The target is the Tat pathway signal sequence domain protein from Hyphomicrobiaceae.

Target sequence: MELNKLEPKGSDCRAYFVIDNKGDKTYEALKLDLILFRPDGIIDQRFAVELAPLKGKKRTVKLFDVANTSCDDVGSFLINDVMECKAGSEDVADCLEDLAVSSRTDNALNK

Starting antibody Fv, with heavy (H:) and light (L:) chains each numbered sequentially: VH: QITLKESGPTLVKPTQTLTLTCTVSGFSLTDYRVHWIRQPPGKALEWLGVIYTSDYKRYNAAFMSRLTITKDNSKNQVVLTMNNMDPVDTATYYCARVYPLNTFFDYWGQGTLVTVSS VL: DIQMTQSPSSLSASVGDRVTITCKASQDIKQFLAWYQQKPGKAPKLLIYDGDKLFTGVPDRFSGSGYGTDFTFTISSLQPEDIATYFCQQHVRTTSTFGQGTKLEIK

Computed backbone of the complex, before any changes:
């Protein structure tokens, strides 16, 4: 999962996430507990985020709008937990451990 | 103005197939997911299933063997088909939408009551 | 499945009263609870999501709080137009589960 871009959208900040599913199975559920930090490192917001479906052997771009937030007020994102993870119809136990994160922006994406 | 409206028969007989149509306005089915949810009289709401913007589908395991959700993006319609109806399936049926990456239902239809009886 | 237990089942209050409704989850759902309002013959309306976030256009007399398993929905000053059934939803799992609803009436 790569934070590729932040883009102003009205009063919101639009985050572009690129997810590369290298496995054969479609992720039917991938729900994240996602925390936004301000640039000064103070927790700003926390979100439940659904990334599914993620087709097997495919890179997928997902657009997440951070409501009523200027992109200048975005410090970093933390994947605090994976709340639901299914590949095919099966639960995946180590989903957070297996999730690689990166950023092409000045804003970090951590786990 | 964002609307969803359920339509279809209000009375079906046991063993018949129920077909309900959710007609949407003010948004595109290429941008939003649509879920089906029902409420039996005097009971809590039950989630039935979802159709994703990519036409991928997911169903509640309890209904999966007799449930089908389809859509037609050009007609702004999402269709619920439920086979082998039984009196216990008497409920108000709703469609509801979810903005991509969200996990809550931001807009709902008003619901349609379906009674299953002889 | 995550069971949602809502209380009370019904509630009577006067205009201007503070109203409190509770929702309890059978397991930890962090803050990921939504609250909905439904008037008779009308579509449900989203009021609160992520436990405490007000949906666009919702009056600020509505609020939510809670974390883990115990959640509270509050109307700070009841208005006549708030007569409705209110229900909660966990939004941590795709198989969504709901409270049974609270019918709110004006005395």

All structures and binding outcomes here are computed predictions, untested by experiment.

## Step 1: L:K30R

For the L:K30R variant, the predicted binding affinity declines sharply. In the starting design, L:K30 in CDR-L1 forms salt bridges with target D33 and D81 and rests against M83, close to the positive R46. Arginine keeps the charge, yet the variant cannot be placed reliably, so no new contacts explain the loss. The starting design remains the running best.

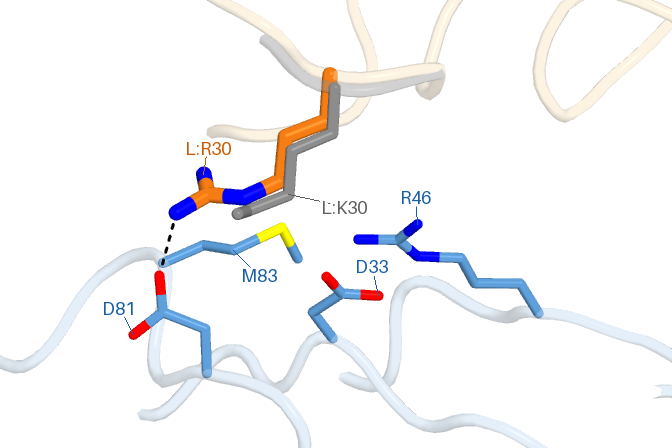
L:K30R is shown with the old side chain in gray, the new one in orange, and target D33, R46, D81 and M83 in blue. Dashes in these pictures mark polar contacts in a single prediction; the description keeps to bonds found in a majority of the models.

## Step 2: L:V92F

The L:V92F variant is assessed here, and its predicted binding is far weaker than that of the running best. L:V92 in CDR-L3 sits against target M83. With phenylalanine, no dependable binding mode emerges, perhaps because the ring needs more room than this spot offers.

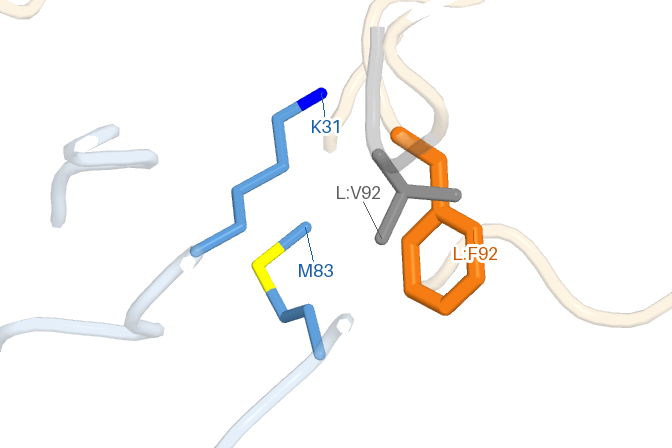
L:V92F is shown beside target K31 and M83.

## Step 3: L:F32W and L:R93K

The computed binding call for L:F32W with L:R93K is a large loss. L:F32 in CDR-L1 contacts target D33, R46, F47, A48 and M83, while L:R93 in CDR-L3 hydrogen-bonds to the target M83 backbone and lies against E84. The variant's position is uncertain, and neither edit can be blamed separately.

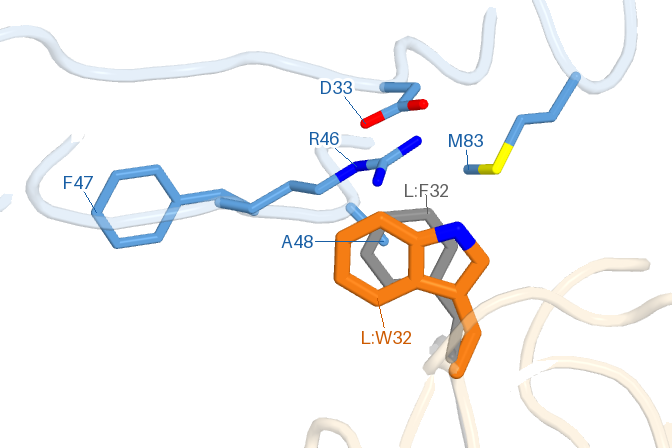
L:F32W is shown among target D33, R46, F47, A48 and M83.

## Step 4: L:Q31D

For the L:Q31D variant, the modelled affinity declines. L:Q31 in CDR-L1 lies against target R46, which the aspartate only grazes, and L:K30 stops packing against target D33. An acid might seem a natural partner for arginine, but glutamine's longer reach appears to matter more.

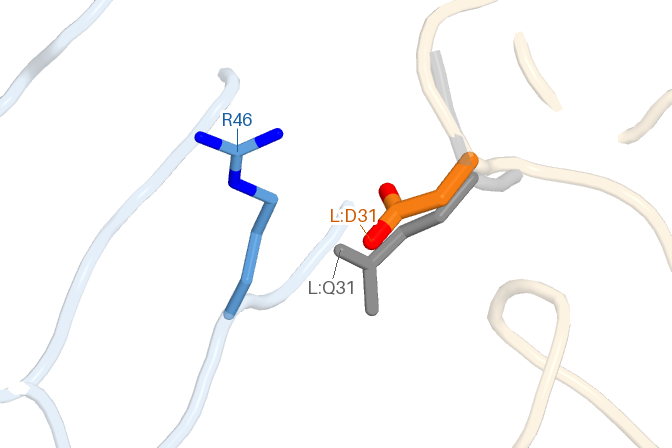
L:Q31D is shown next to target R46.

## Step 5: H:Y52W and L:R93K

The variant assessed here combines H:Y52W and L:R93K, and its predicted binding is weaker than that of the running best. In CDR-H2, tryptophan keeps tyrosine's packing against target A52 and P53 and adds a hydrogen bond to the A52 backbone. L:K93 retains arginine's contacts and gains a backbone hydrogen bond to target K31. These contacts do not explain the decline.

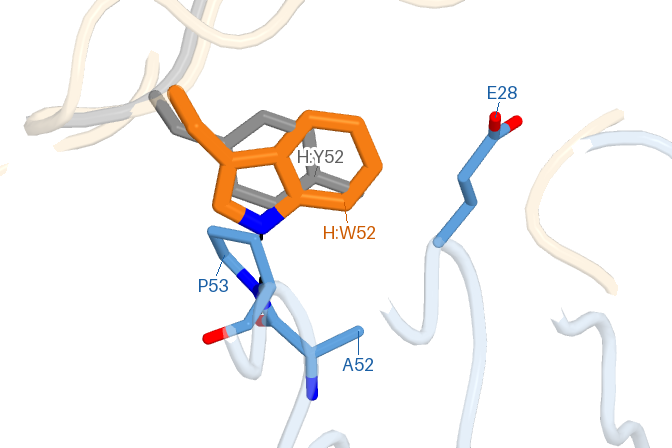
H:Y52W is shown with target E28, A52 and P53.

## Step 6: L:F32W

The computed binding call for L:F32W alone is a loss. Tryptophan keeps phenylalanine's contacts with target R46, F47, A48 and M83 but loses D33. L:K30 also stops packing against target D33 and M83, as does H:T103 against target A48. The larger ring may fit less comfortably here.

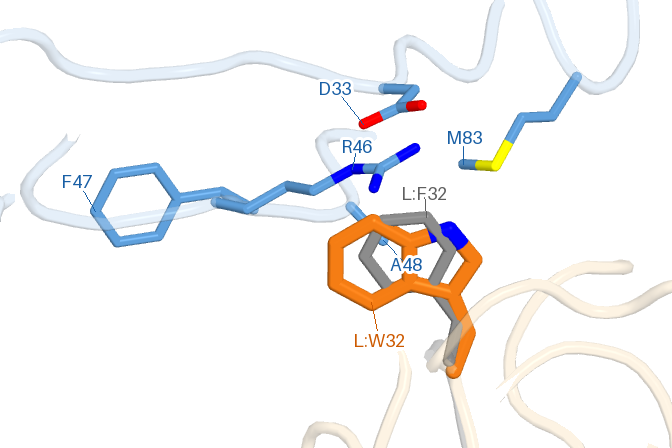
L:F32W is shown against target D33, R46, F47, A48 and M83.

## Step 7: H:Y52R and L:V92F

For the variant with H:Y52R and L:V92F, predicted affinity falls steeply. The original residues cover target A52 and P53 and target M83, respectively, but their replacements yield no trustworthy complex. L:V92F alone has the same effect, so little can be concluded about the arginine.

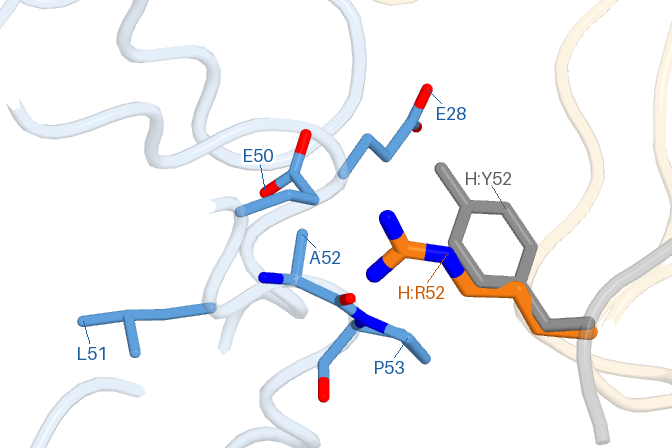
H:Y52R is overlaid on the earlier design's pose, near target E28, E50, L51, A52 and P53.

## Step 8: H:Y56S

Here H:Y56S is assessed, and its modelled binding is weaker than that of the running best. H:Y56 in CDR-H2 lies across target T26, E28 and P53 and hydrogen-bonds to E28, whereas serine makes no lasting contact. H:R33 gains a hydrogen bond to the target A52 backbone but approaches the like-charged K62, and H:T103 loses its packing against target A48. Removing the ring's broad surface is a likely cost.

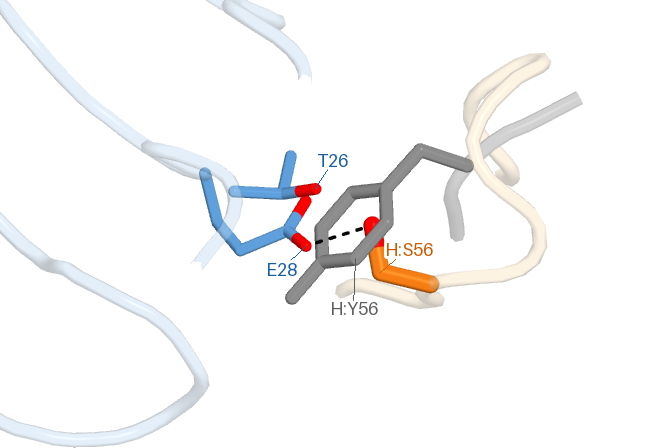
H:Y56S is shown near target T26 and E28, with the old binder overlaid on the new pose.

## Step 9: H:R58Y and L:K30R

The computed binding call for H:R58Y with L:K30R is a gain. H:R58 in CDR-H2 forms a salt bridge with target E84 but sits near the positive K86. Tyrosine gives up that bridge, keeps the packing against target E28 and hydrogen-bonds to K86. L:R30 reproduces lysine's contacts, and H:Y52 gains a hydrogen bond to the target E28 backbone.

Since L:K30R alone fares badly, the comparison points to H:R58Y, possibly through relief of charge repulsion, although it is untested without its partner. Both edits enter the running best.

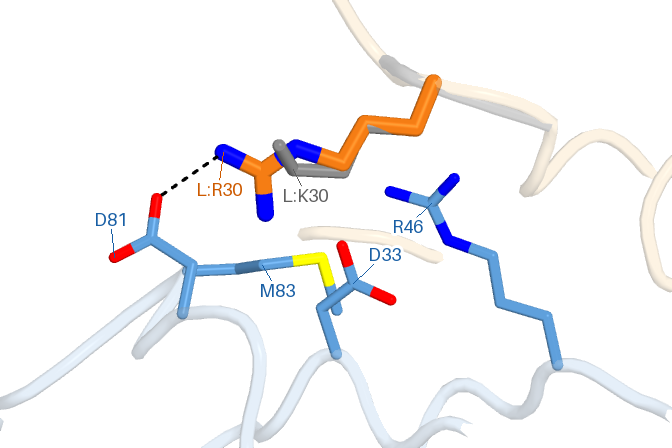
L:K30R is shown with target D33, R46, D81 and M83.

## Step 10: L:F32W

For L:F32W on this updated background, predicted affinity declines. Tryptophan again loses phenylalanine's contact with target D33 while keeping the others, and L:R30 stops packing against D33 too. The extra bulk seems no better accommodated than before.

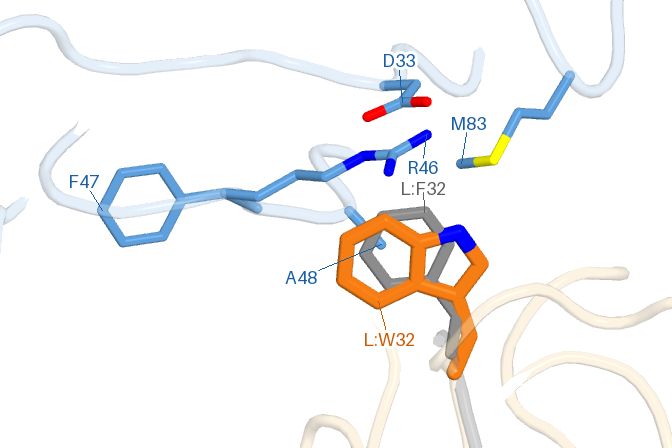
L:F32W is shown beside target D33, R46, F47, A48 and M83.

## Step 11: H:Y56W and L:D50I

The pair assessed here is H:Y56W with L:D50I, and its predicted binding is much weaker than that of the running best. H:Y56 covers target T26, E28 and P53, while L:D50 in CDR-L2 only brushes target R46, F47 and A48. The variant has no reliable placement, leaving the cause unresolved.

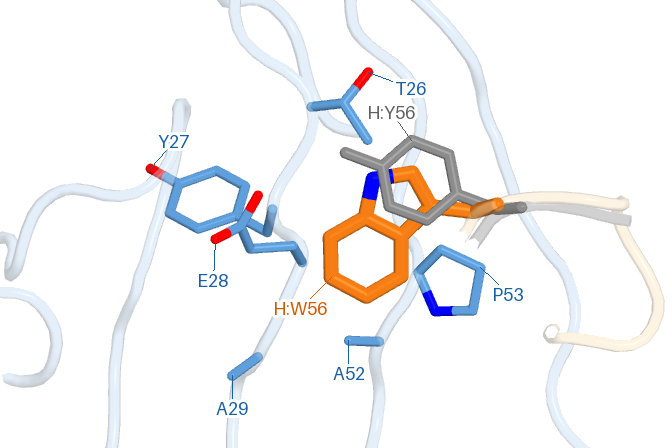
H:Y56W is overlaid on the earlier design's pose, among target T26, Y27, E28, A29, A52 and P53.

## Step 12: L:R30S and L:F32W

The computed binding call for L:R30S with L:F32W is a large loss. Both original residues touch target D33 and M83, and without them no convincing complex is found. Serine cannot replace the salt bridges from L:R30 to target D33 and D81, which plausibly explains why the pair fares worse than L:F32W alone.

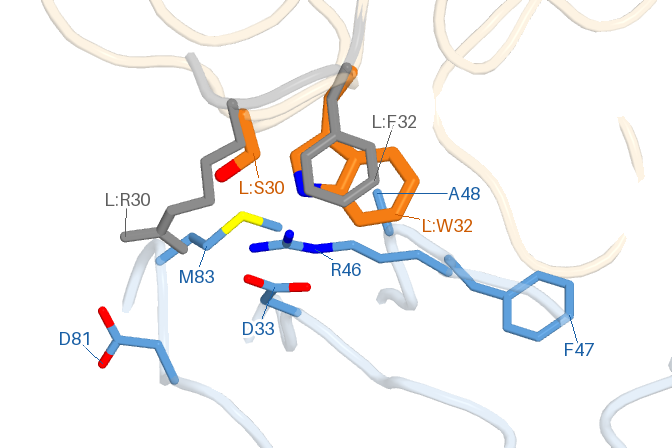
L:R30S and L:F32W are overlaid on the earlier design's pose, with target D33, R46, F47, A48, D81 and M83.

## Step 13: L:H91E

For the L:H91E variant, modelled affinity drops sharply. L:H91 in CDR-L3 makes only glancing contact with target K31 and A48. Glutamate gains a backbone hydrogen bond to K31, but H:Y99 in CDR-H3 loses its hydrogen bond to target D65. On this background, that indirect loss may outweigh the local gain.

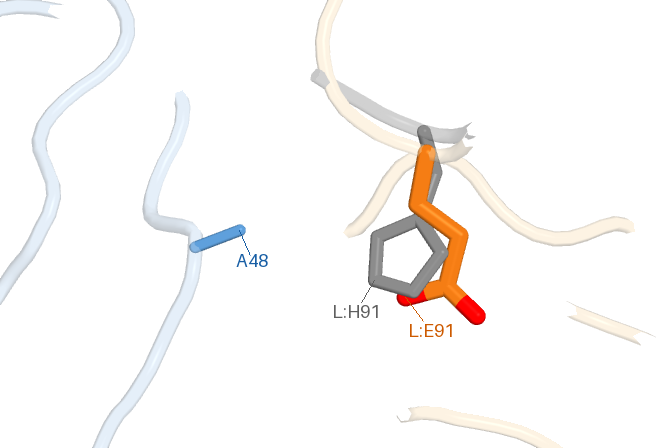
L:H91E is shown near target A48.

## Step 14: H:P100Q

Assessed here is H:P100Q, whose predicted binding is stronger than that of the running best. H:P100 in CDR-H3 scarcely reaches target L63. Glutamine lies along target L63, F64 and D65 and hydrogen-bonds to both the backbone and side chain of D65. H:L101 adds packing against target E50, although H:Y58 loses its bond to target K86. Covering more of this strand probably supplies the gain, and the edit is carried forward.

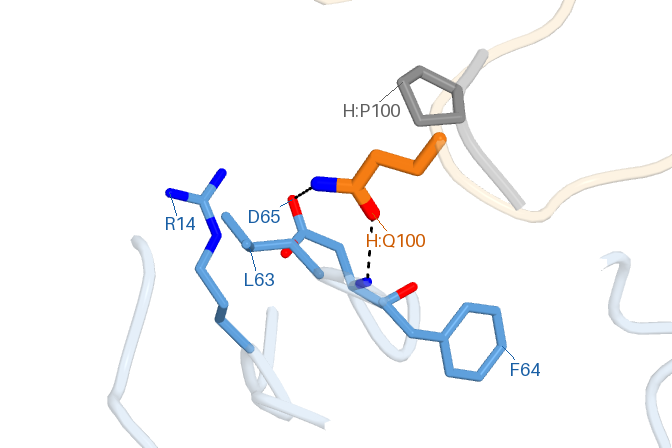
H:P100Q is shown with target R14, L63, F64 and D65.

## Step 15: L:H91E

The computed binding call for L:H91E, now alongside H:Q100, is a gain. Glutamate again replaces histidine's marginal contacts with a backbone hydrogen bond to target K31. This time H:Y99 keeps its bond to target D65 and adds another to R14. H:Y58 regains its bond to target K86, while L:R93 loses its bond to the target M83 backbone.

Only H:P100Q separates this variant from that of step 13, so the glutamine may steady CDR-H3 enough for the light-chain edit to help. L:H91E joins the running best.

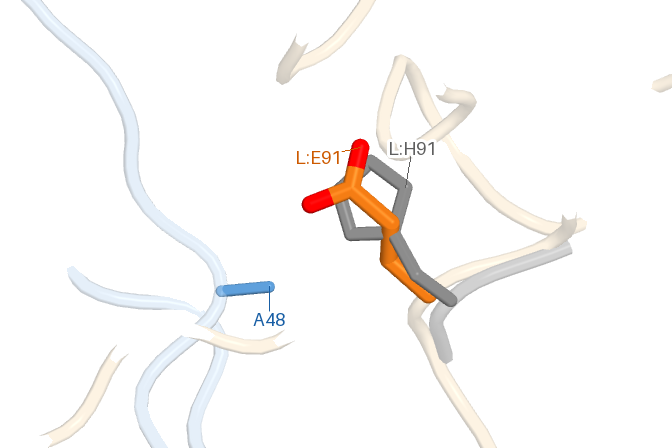
L:H91E is shown beside target A48.

## Step 16: L:F32W

For L:F32W on the new running best, predicted affinity declines. Tryptophan now retains all of phenylalanine's partners, including target D33, and L:R30 gains packing against target D81. The contacts do not account for this result, so losing D33 is unlikely to be the whole explanation in steps 6 and 10.

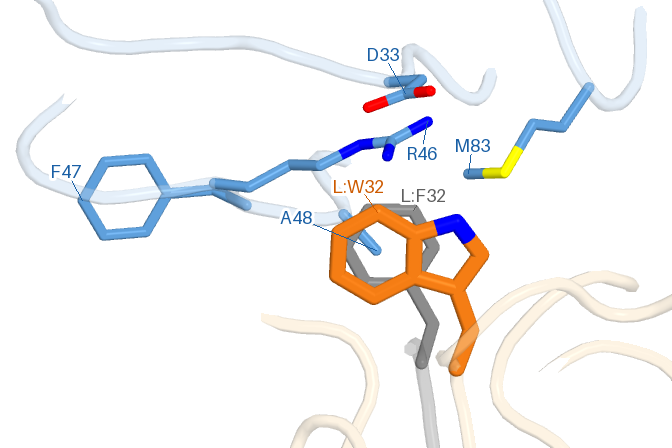
L:F32W is shown amid target D33, R46, F47, A48 and M83.

## Step 17: L:T94K

The variant assessed here is L:T94K, and its modelled binding is far weaker than that of the running best. L:T94 in CDR-L3 hydrogen-bonds to target E50 and E84, and also bonds to E84 through its backbone. Despite its complementary charge, lysine gives no credible binding mode. Its long side chain probably cannot reproduce threonine's close-range bonds.

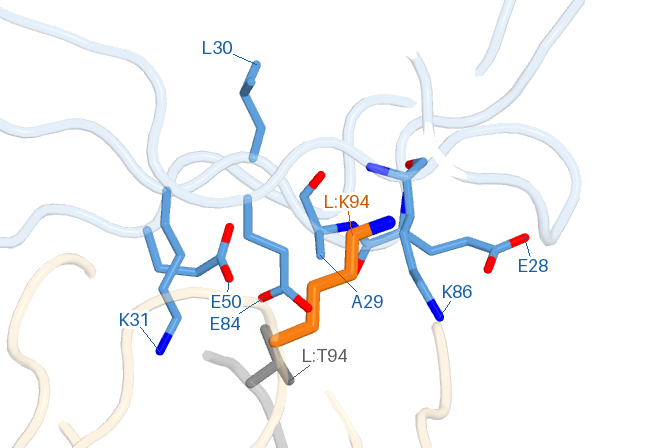
L:T94K is overlaid on the earlier design's pose, near target residues including K31, E50, E84 and K86.

## Step 18: H:Q100L

The computed binding call for H:Q100L is essentially no change. Leucine still rests against target L63 and D65 but gives up F64 and the hydrogen bonds to D65, and L:E91 loses its backbone bond to target K31. This suggests that covering the surface matters more than those particular bonds. The running best keeps H:Q100.

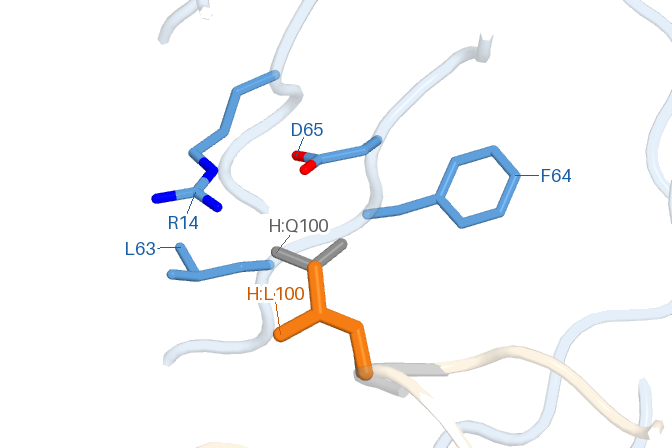
H:Q100L is shown with target R14, L63, F64 and D65.

## What the predictions favor

The overall best design comes from step 15 and carries H:R58Y, H:P100Q, L:K30R and L:H91E. Its interface is modelled with confidence, and its predicted binding is far stronger than that of the starting design.

Final sequence: VH: QITLKESGPTLVKPTQTLTLTCTVSGFSLTDYRVHWIRQPPGKALEWLGVIYTSDYKYYNAAFMSRLTITKDNSKNQVVLTMNNMDPVDTATYYCARVYQLNTFFDYWGQGTLVTVSS VL: DIQMTQSPSSLSASVGDRVTITCKASQDIRQFLAWYQQKPGKAPKLLIYDGDKLFTGVPDRFSGSGYGTDFTFTISSLQPEDIATYFCQQEVRTTSTFGQGTKLEIK

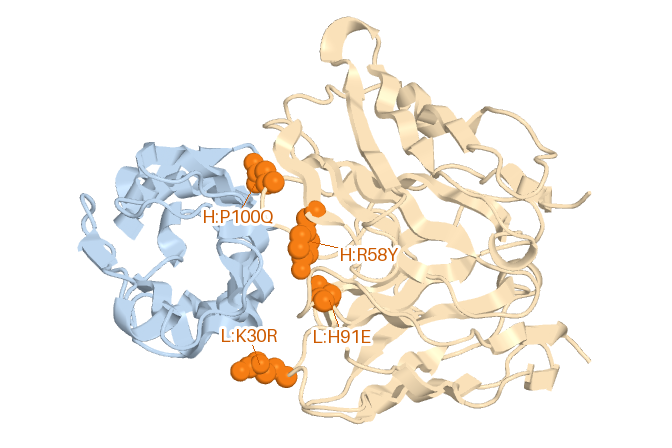
The whole final complex is shown with the target in pale blue, the binder in pale orange, and the side chains that differ from the start as orange spheres.

On the heavy chain, the predictions favor tyrosines at H:52, H:56 and H:58 around target E28, A52 and P53, with a neutral hydrogen-bonding group facing target K86. H:100 benefits from a side chain that reaches target L63 and D65, whether glutamine or leucine. Its neighbors, though never edited, also carry the modelled interface: H:Y99 bonds to target R14 and D65, and H:L101 contacts target V49, L63 and F64 while pairing with the E50 backbone.

On the light chain, they favor a positive residue at L:30 facing target D33 and D81, glutamine at L:31 against target R46, phenylalanine at L:32, compact valine at L:92 against target M83, and threonine at L:94 between target E50 and E84. Some preferences depend on context: L:R30 succeeds only alongside H:Y58, and L:E91 only once H:P100 is replaced.

The predictions argue against enlarging L:F32 or L:V92, shrinking H:Y56 to serine, and trading a well-placed polar side chain for a charged one merely because the opposite charge lies nearby.